A methionine on one of the target's helices offered its flexible, hydrophobic side chain to the binder, at a site that also held other nonpolar residues, scattered charges and neighboring loops. The target was a guanylate cyclase domain-containing protein from Hyphomicrobiales, possibly just one domain of it, and the starting design was a 94-residue minibinder.

Target sequence: MDARSPTVLSYPELVAIFADIFQYTDTLTAETSPDDVATWDSLQHIALIRTLEMTYSIRLSMDEMMEIRSVGDIENVLRRHGV

Starting design: SLREMIEEALVLIAIAYMHAIMQTSKNLKKAAAEPEKTEEVKEKIKALKEKLRETIKQLKEVRKIVEKRPALKDLLKMIDSYIAQGEKALKENN

In silico complex, binder last:
């Protein structure tokens, strides 16, 4: 039984990104999702996408934009882009 | 180019609506699965259905624009998939 996961370790910039875009300053874990982040609506999803592209100098495909449903999904997508 | 900028904007607009359909459908399923249907839960289900119907309607309007552009064929396919997902969620949680 594990009530909490540790902070995201692979991409520390995500902490600042979530604080900036979502005003979310609680513990960020791979399971963090719109269920945990009330401000993560569809418009802020677009803002997240553009900020990820800018921060990591990548371009996300349409499939990747829709794949992102949690911080863990973000990490998987970033890893596939080699960043 | 102006054409590429317009097409990128259409992609992002469609992504926003498809994301809204996905998230609202998920929330509707969760609310409908509540074991006790309090008045608060019933009102939440009604509100989620109304939101989902409106979001599908808006994505269908975007579809009318997207379908006119051959370069957006893959986006059109995606739009149809998410419309179908939203309509299924409405049917299954009536």
């Amino acid at each position: 039984m594990d009530a909490r996961s540790p902070t995201v370790l692979s991409y520390p910039e995500l902490v600042a990104i979530f604080a900036d875009i979502f005003q979310y300053t609680d513990t960020l874990t791979a399971e963090t999702s719109p269920d945990d982040v009330a401000t993560w609506d569809s418009l802020q999803h677009i803002a997240l996408i553009r900020t990820l592209e800018m921060t990591y100098s990548i371009r996300l495909s349409m499939d990747e934009m829709m794949e992102i449903r949690s911080v863990g999904d973000i990490e998987n997508v970033l890893r596939r882009h080699g960043v | 180019s102006l054409r590429e900028m317009i097409e990128e904007a259409l992609v992002l607009i469609a992504i926003a609506y498809m994301h809204a359909i996905m998230q609202t459908s998920k929330n509707l399923k969760k609310a409908a699965a509540e074991p006790e249907k309090t008045e608060e839960v019933k009102e939440k289900i009604k509100a989620l259905k109304e939101k989902l119907r409106e979001t599908i309607k808006q994505l269908k309007e975007v579809r009318k624009i997207v379908e006119k552009r051959p370069a957006l064929k893959d986006l059109l396919k995606m739009i149809d998939s998410y419309i179908a997902q939203g309509e299924k969620a409405l049917k299954e949680n009536n």

All structures and outcomes here were predicted by a model, so experiments might show something different.

At the start, the binder's first helix laid V11, L12, I15, A16 and M18 across a hydrophobic patch formed by target I46, M62, M65 and M66. The third helix added L75, M78 and Y82. Farther along the first helix, H19 met target S42 and H45, while M22 and Q23 reached the target's loops. Salt bridges joined binder E8 to target R59, and binder K26 and K30 to target D35. Each round made one mutation in the parent, the best design up to that point.

Round 1 tried Q23I, and predicted binding stayed about the same. Isoleucine rested against target P34, as glutamine had, and binder H19 gained a hydrogen bond to target H45. Either side chain apparently could cover the proline ring, and the added bond brought no clear benefit. The starting design remained the parent.

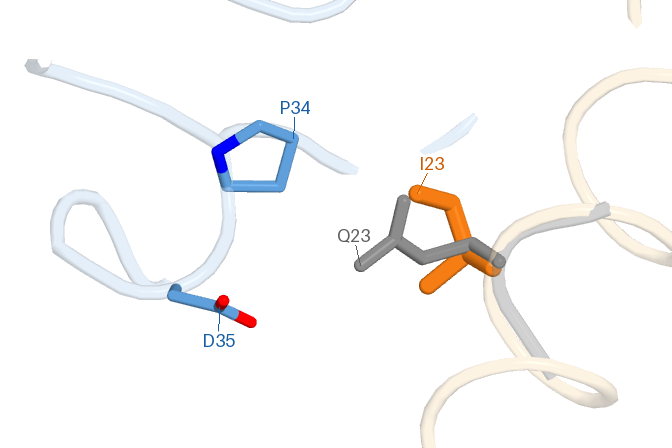
Q23I beside target P34 and D35, with the old side chain in gray, the new one in orange and target residues in blue. Throughout, dashed lines are the polar contacts of just the one model drawn; the text goes by what most predictions agree on, which may be fewer bonds.

In round 2, L75R came out behind in the prediction. Arginine on the third helix still touched target M62, binder M18 gained contact with that methionine, and binder Y82 formed a hydrogen bond to target R69. Placing a charge beside a nonpolar side chain probably cost more than these additions returned.

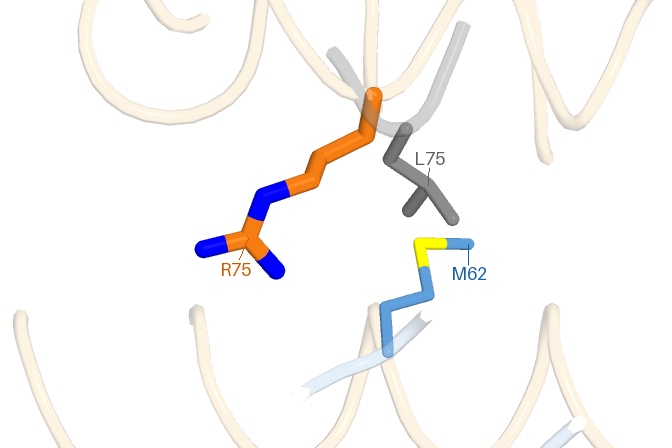
L75R next to target M62.

With M18A in round 3, the modelled interaction got weaker. Alanine kept the first helix in touch with target M66, but binder M78 lost its contact with target D63. A methyl group offers much less surface than a methionine side chain, so M66 was likely less well covered.

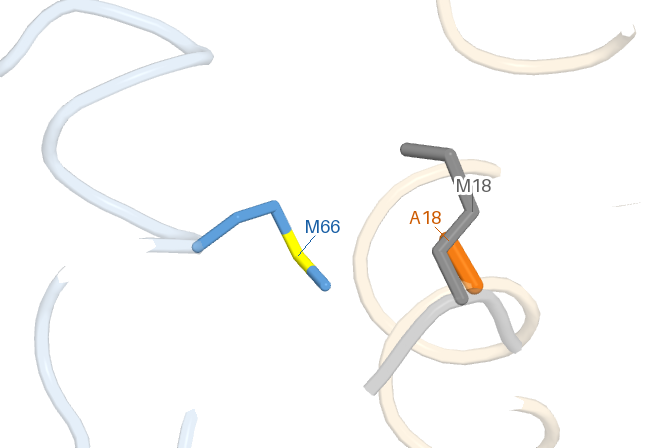
M18A with target M66.

Round 4 introduced L75I, which was computed to be unfavorable. Both isomers lay against target M62, and the contacts did not explain the difference. Isoleucine branches closer to the backbone than leucine, which may have suited this helical position less well.

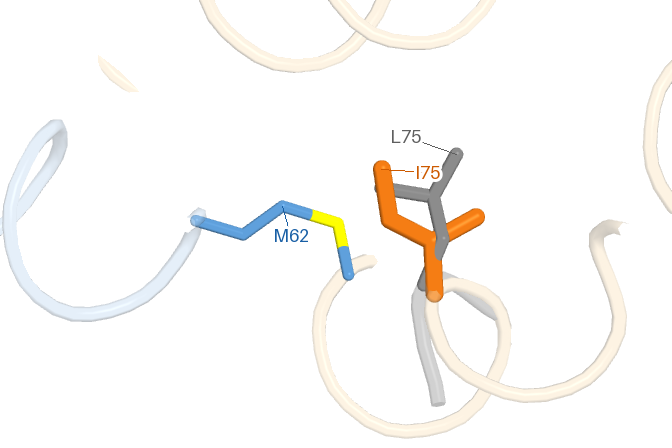
L75I alongside target M62.

Predicted binding was weaker for L12Q in round 5. Leucine had reached from the first helix to target R50 and M65, whereas glutamine touched target I46 instead. Leucine can lie along both a methionine and the hydrocarbon stem of an arginine, and a polar amide was presumably a poorer match for those surfaces.

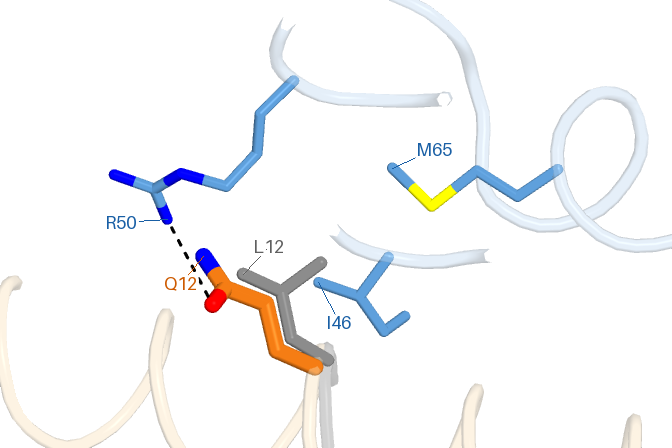
L12Q among target I46, R50 and M65.

I15M, in round 6, came out far behind in the prediction. Isoleucine had occupied the middle of the hydrophobic patch, against target I46, M62, M65 and M66. The mutant could not be placed reliably on the target, so its contacts were unknown. Since methionine is also nonpolar, the result suggested that a long, unbranched chain fitted this space poorly.

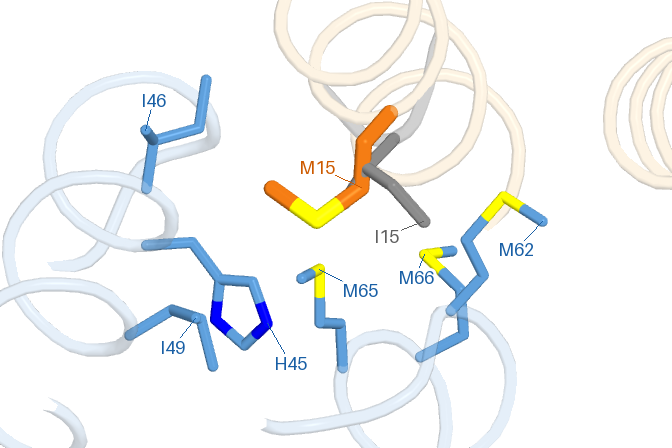
I15M with target H45, I46, I49, M62, M65 and M66.

Round 7 made M18E, and the modelled interaction became much weaker. The parent's methionine had leaned on target M66, but no trustworthy bound arrangement emerged with glutamate. Burying a carboxylate there would likely have been costly. Together with the alanine result, this pointed to a need for both bulk and nonpolar character at position 18.

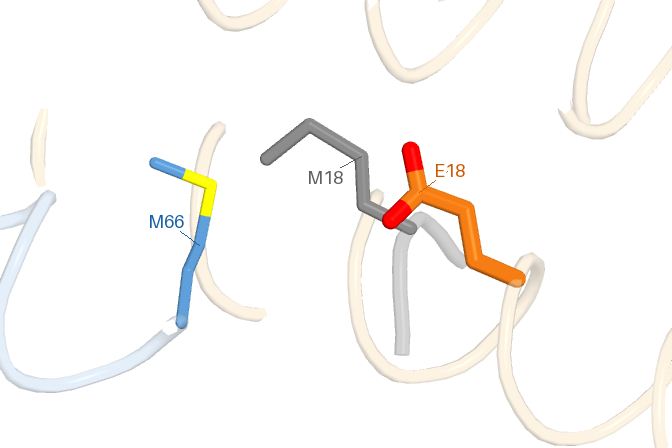
M18E beside target M66.

The mutation in round 8, M78Q, was computed to be unfavorable. Methionine had stretched from the third helix across target M62, D63 and M66. Glutamine exchanged that packing for a hydrogen bond to D63, while binder L12 picked up target I46. The new bond, which would have to compete with water, seemed not to repay the lost hydrophobic contact.

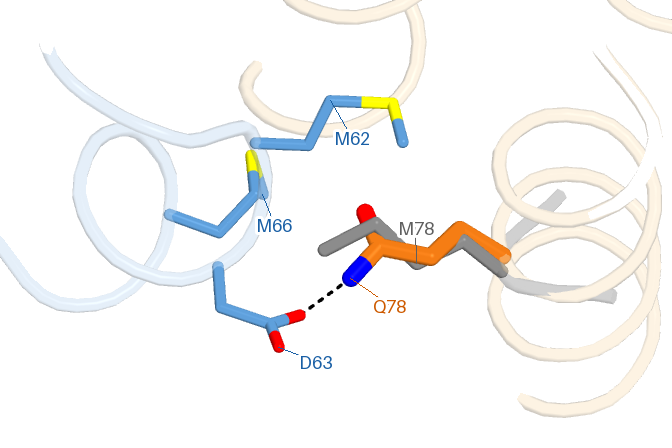
M78Q near target M62, D63 and M66.

In round 9, V11P weakened predicted binding. Valine had sat against target M62, which proline only grazed, and binder M78 lost touch with target D63. Proline also lacks the backbone NH used in helical hydrogen bonding, so it may have distorted the first helix.

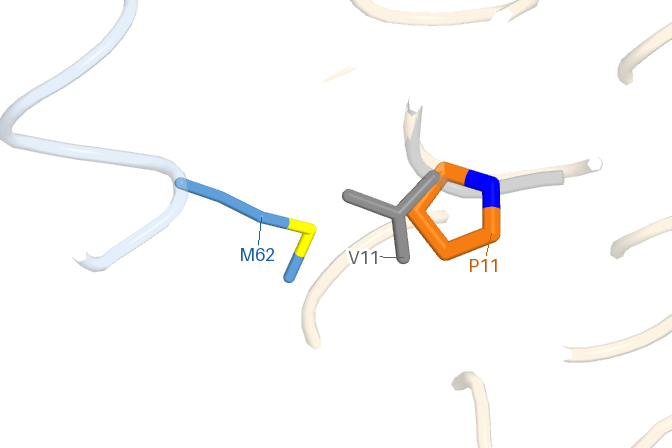
V11P next to target M62.

Round 10 brought M22I, and the prediction was essentially unchanged. Methionine had lain along target R69, while isoleucine made only glancing contact with target M66 and R69. The original packing therefore appeared to contribute little. The parent was retained.

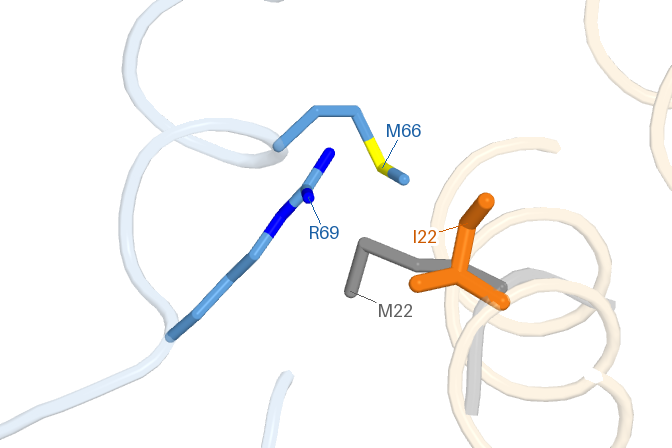
M22I with target M66 and R69.

L75F came out behind in the prediction in round 11. Phenylalanine still met target M62, but binder I15 lost its contact with that residue, and binder L12 gained one with target I46. The ring may have disturbed the local fit. Arginine, isoleucine and phenylalanine had all reached M62 without matching leucine, which suggested that shape mattered at position 75.

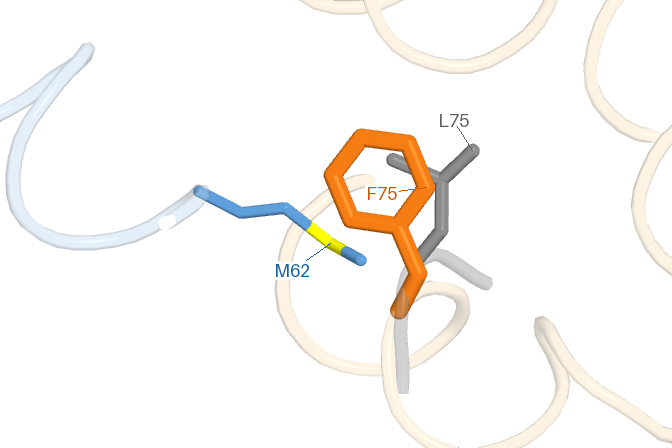
L75F beside target M62.

With I15V in round 12, predicted binding held roughly level, and the parent stayed as it was. Valine kept target I46 and M65 but no longer reached M62 or M66. Like isoleucine, and unlike methionine, valine is compact and branched at the beta carbon. That shared shape may have mattered more than touching the whole patch.

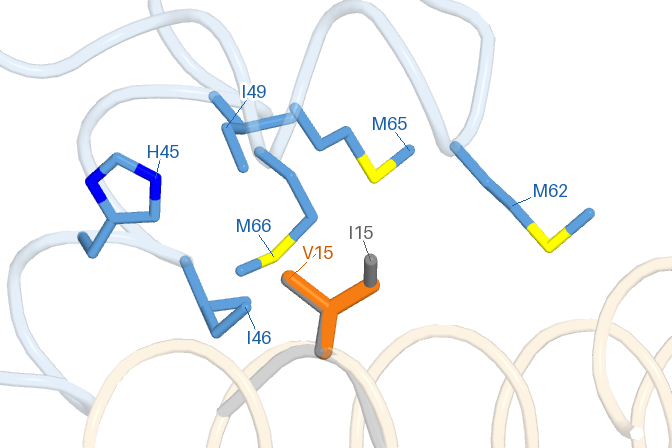
I15V among target H45, I46, I49, M62, M65 and M66.

Round 13 tried M22R, and the modelled interaction got stronger. Where methionine had simply rested on target R69, arginine lay against both M66 and R69 and formed hydrogen bonds to the backbone of target M66 and I68. Its long chain ends in donors well suited to carbonyl oxygens, something neither methionine nor isoleucine could offer. These bonds plausibly outweighed repulsion from the nearby positive charge of R69.

Contacts also shifted along the first helix. Binder L12 gained target I46, and binder I15 lost target M62. Binder A16 traded its backbone hydrogen bond to target S42 for packing, while binder H19 moved its hydrogen bond from S42 to the backbone of target W40. M22R was carried forward in the new parent.

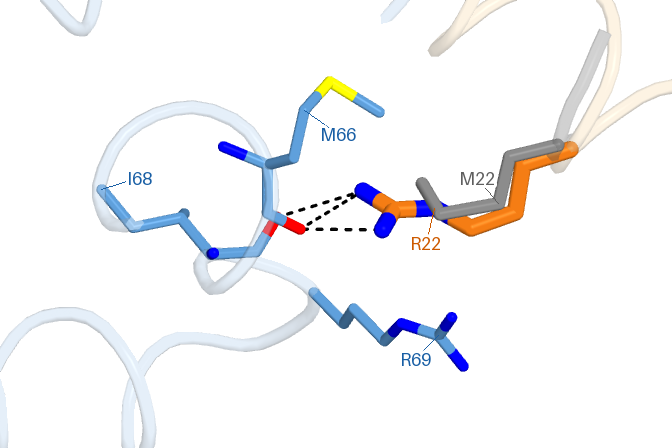
M22R alongside target M66, I68 and R69.

Q23N, in round 14, was computed to be unfavorable. In this parent, glutamine touched target P34 and formed a hydrogen bond to target D35. Asparagine, shorter by a methylene, merely brushed target P34 and W40. Binder H19 also lost its bond to the W40 backbone, and binder K26 its packing against D35. The shorter amide seemingly could not span the gap to the loop.

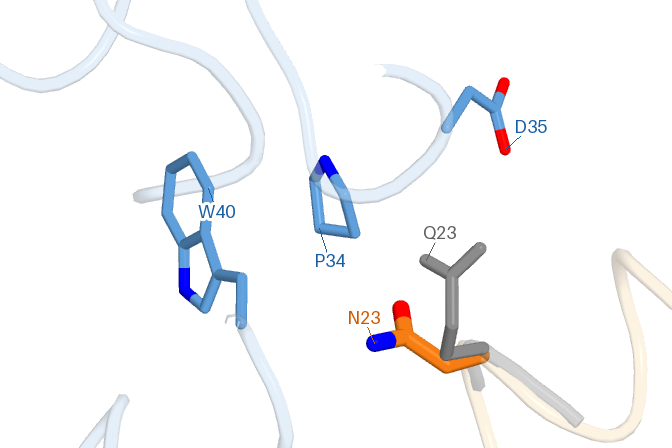
Q23N near target P34, D35 and W40.

In round 15, Q23D gave weaker predicted binding. Aspartate made no lasting contact with the target, giving up glutamine's hold on P34 and D35. The same H19 and K26 contacts disappeared as with asparagine, along with the salt bridge from binder E8 to target R59. Short reach was again a likely cause, perhaps compounded by a negative charge near D35.

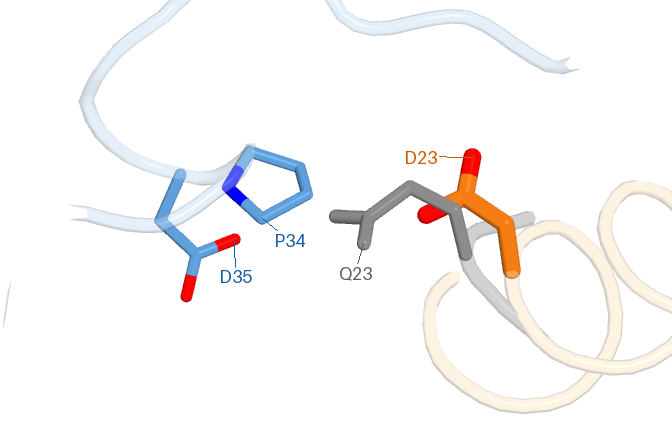
Q23D with target P34 and D35.

Round 16 introduced Y82Q, which fell far behind the parent in the prediction. Tyrosine on the third helix had pressed against target M66, whereas glutamine scarcely reached it. Binder H19 also lost contact with target D41. Aromatic rings pair well with methionine's polarizable sulfur, and losing that broad face probably accounted for much of the drop.

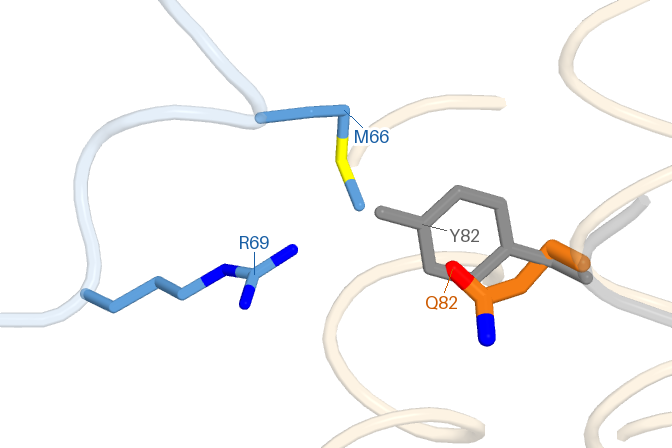
Y82Q beside target M66 and R69.

With H19W in round 17, predicted binding became much stronger. Histidine had touched target D41, S42 and H45 and bonded to the backbone of W40. Tryptophan gave up the hydrogen bond but spread across target P34, W40, D41, S42 and H45. Its larger ring likely filled the surface between loop and helix more completely.

Elsewhere, binder I15 regained target M62. Binder R22 lost its bond to target I68, and binder Q23 and K26 lost their packing on target P34 and D35, respectively, costs that the broader coverage appeared to outweigh. H19W joined M22R in the parent.

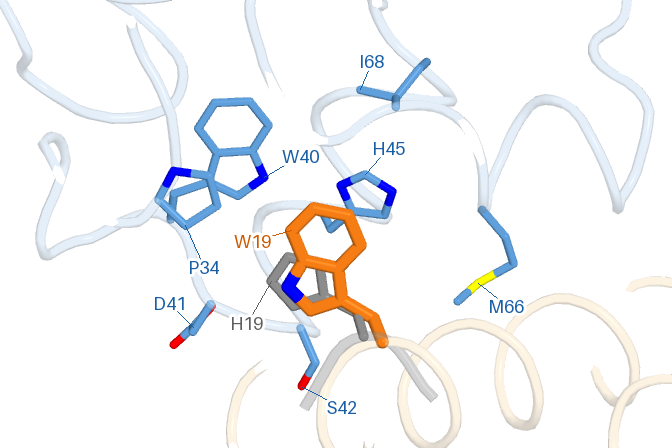
H19W with target P34, W40, D41, S42, H45, M66 and I68.

Round 18 made W19S, and the modelled interaction got far weaker. In place of tryptophan's wide footprint, serine only skimmed target H45 and M66, and binder I15 lost target M62 again. Binder R22 recovered its bond to the target I68 backbone and binder M78 touched target D63, but these did not compensate. The order of tryptophan, then histidine, then serine was consistent with a need for ring surface here.

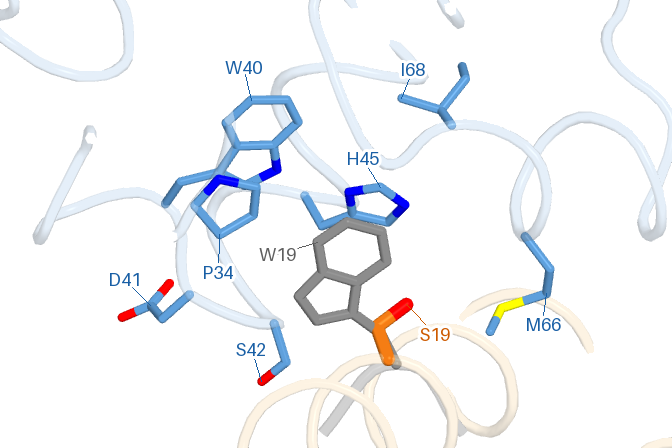
W19S among target P34, W40, D41, S42, H45, M66 and I68.

The best design overall was H19W/M22R. It came out far ahead of the start in the prediction, and its interface was modelled with confidence.

Final design: SLREMIEEALVLIAIAYMWAIRQTSKNLKKAAAEPEKTEEVKEKIKALKEKLRETIKQLKEVRKIVEKRPALKDLLKMIDSYIAQGEKALKENN

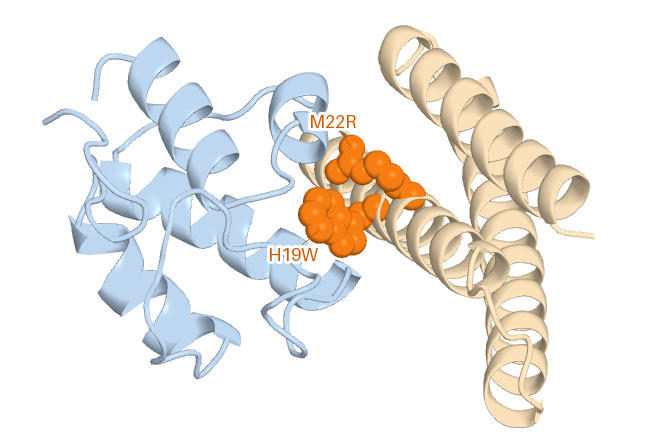
The whole final complex, with the target in pale blue, the binder in pale orange and the H19W/M22R side chains as orange spheres.

Taken together, the predictions favored a binder that covered the target's methionine-rich patch with well-fitted nonpolar side chains. On the first helix, that meant valine at 11, leucine at 12, a compact isoleucine or valine at 15, and methionine at 18. On the third, it meant leucine at 75 against target M62, methionine at 78 across M62 and M66, and an aromatic tyrosine at 82 against M66.

Beside that patch, they favored a large aromatic ring at binder position 19, reaching from target P34 to H45, and an arginine at 22 able to bond to the target backbone at M66. Position 23 did better with glutamine than with shorter polar residues, although isoleucine was tolerated in the starting design. The flanking salt bridges, from binder E8 to target R50 and R59 and from binder K26 and K30 to target D35, were present in the final model but were never tested directly. The changes to avoid were charged or polar groups in the hydrophobic patch, small side chains at 18 or 19, a long one at 15, altered shape at 75, and proline at 11 within the helix.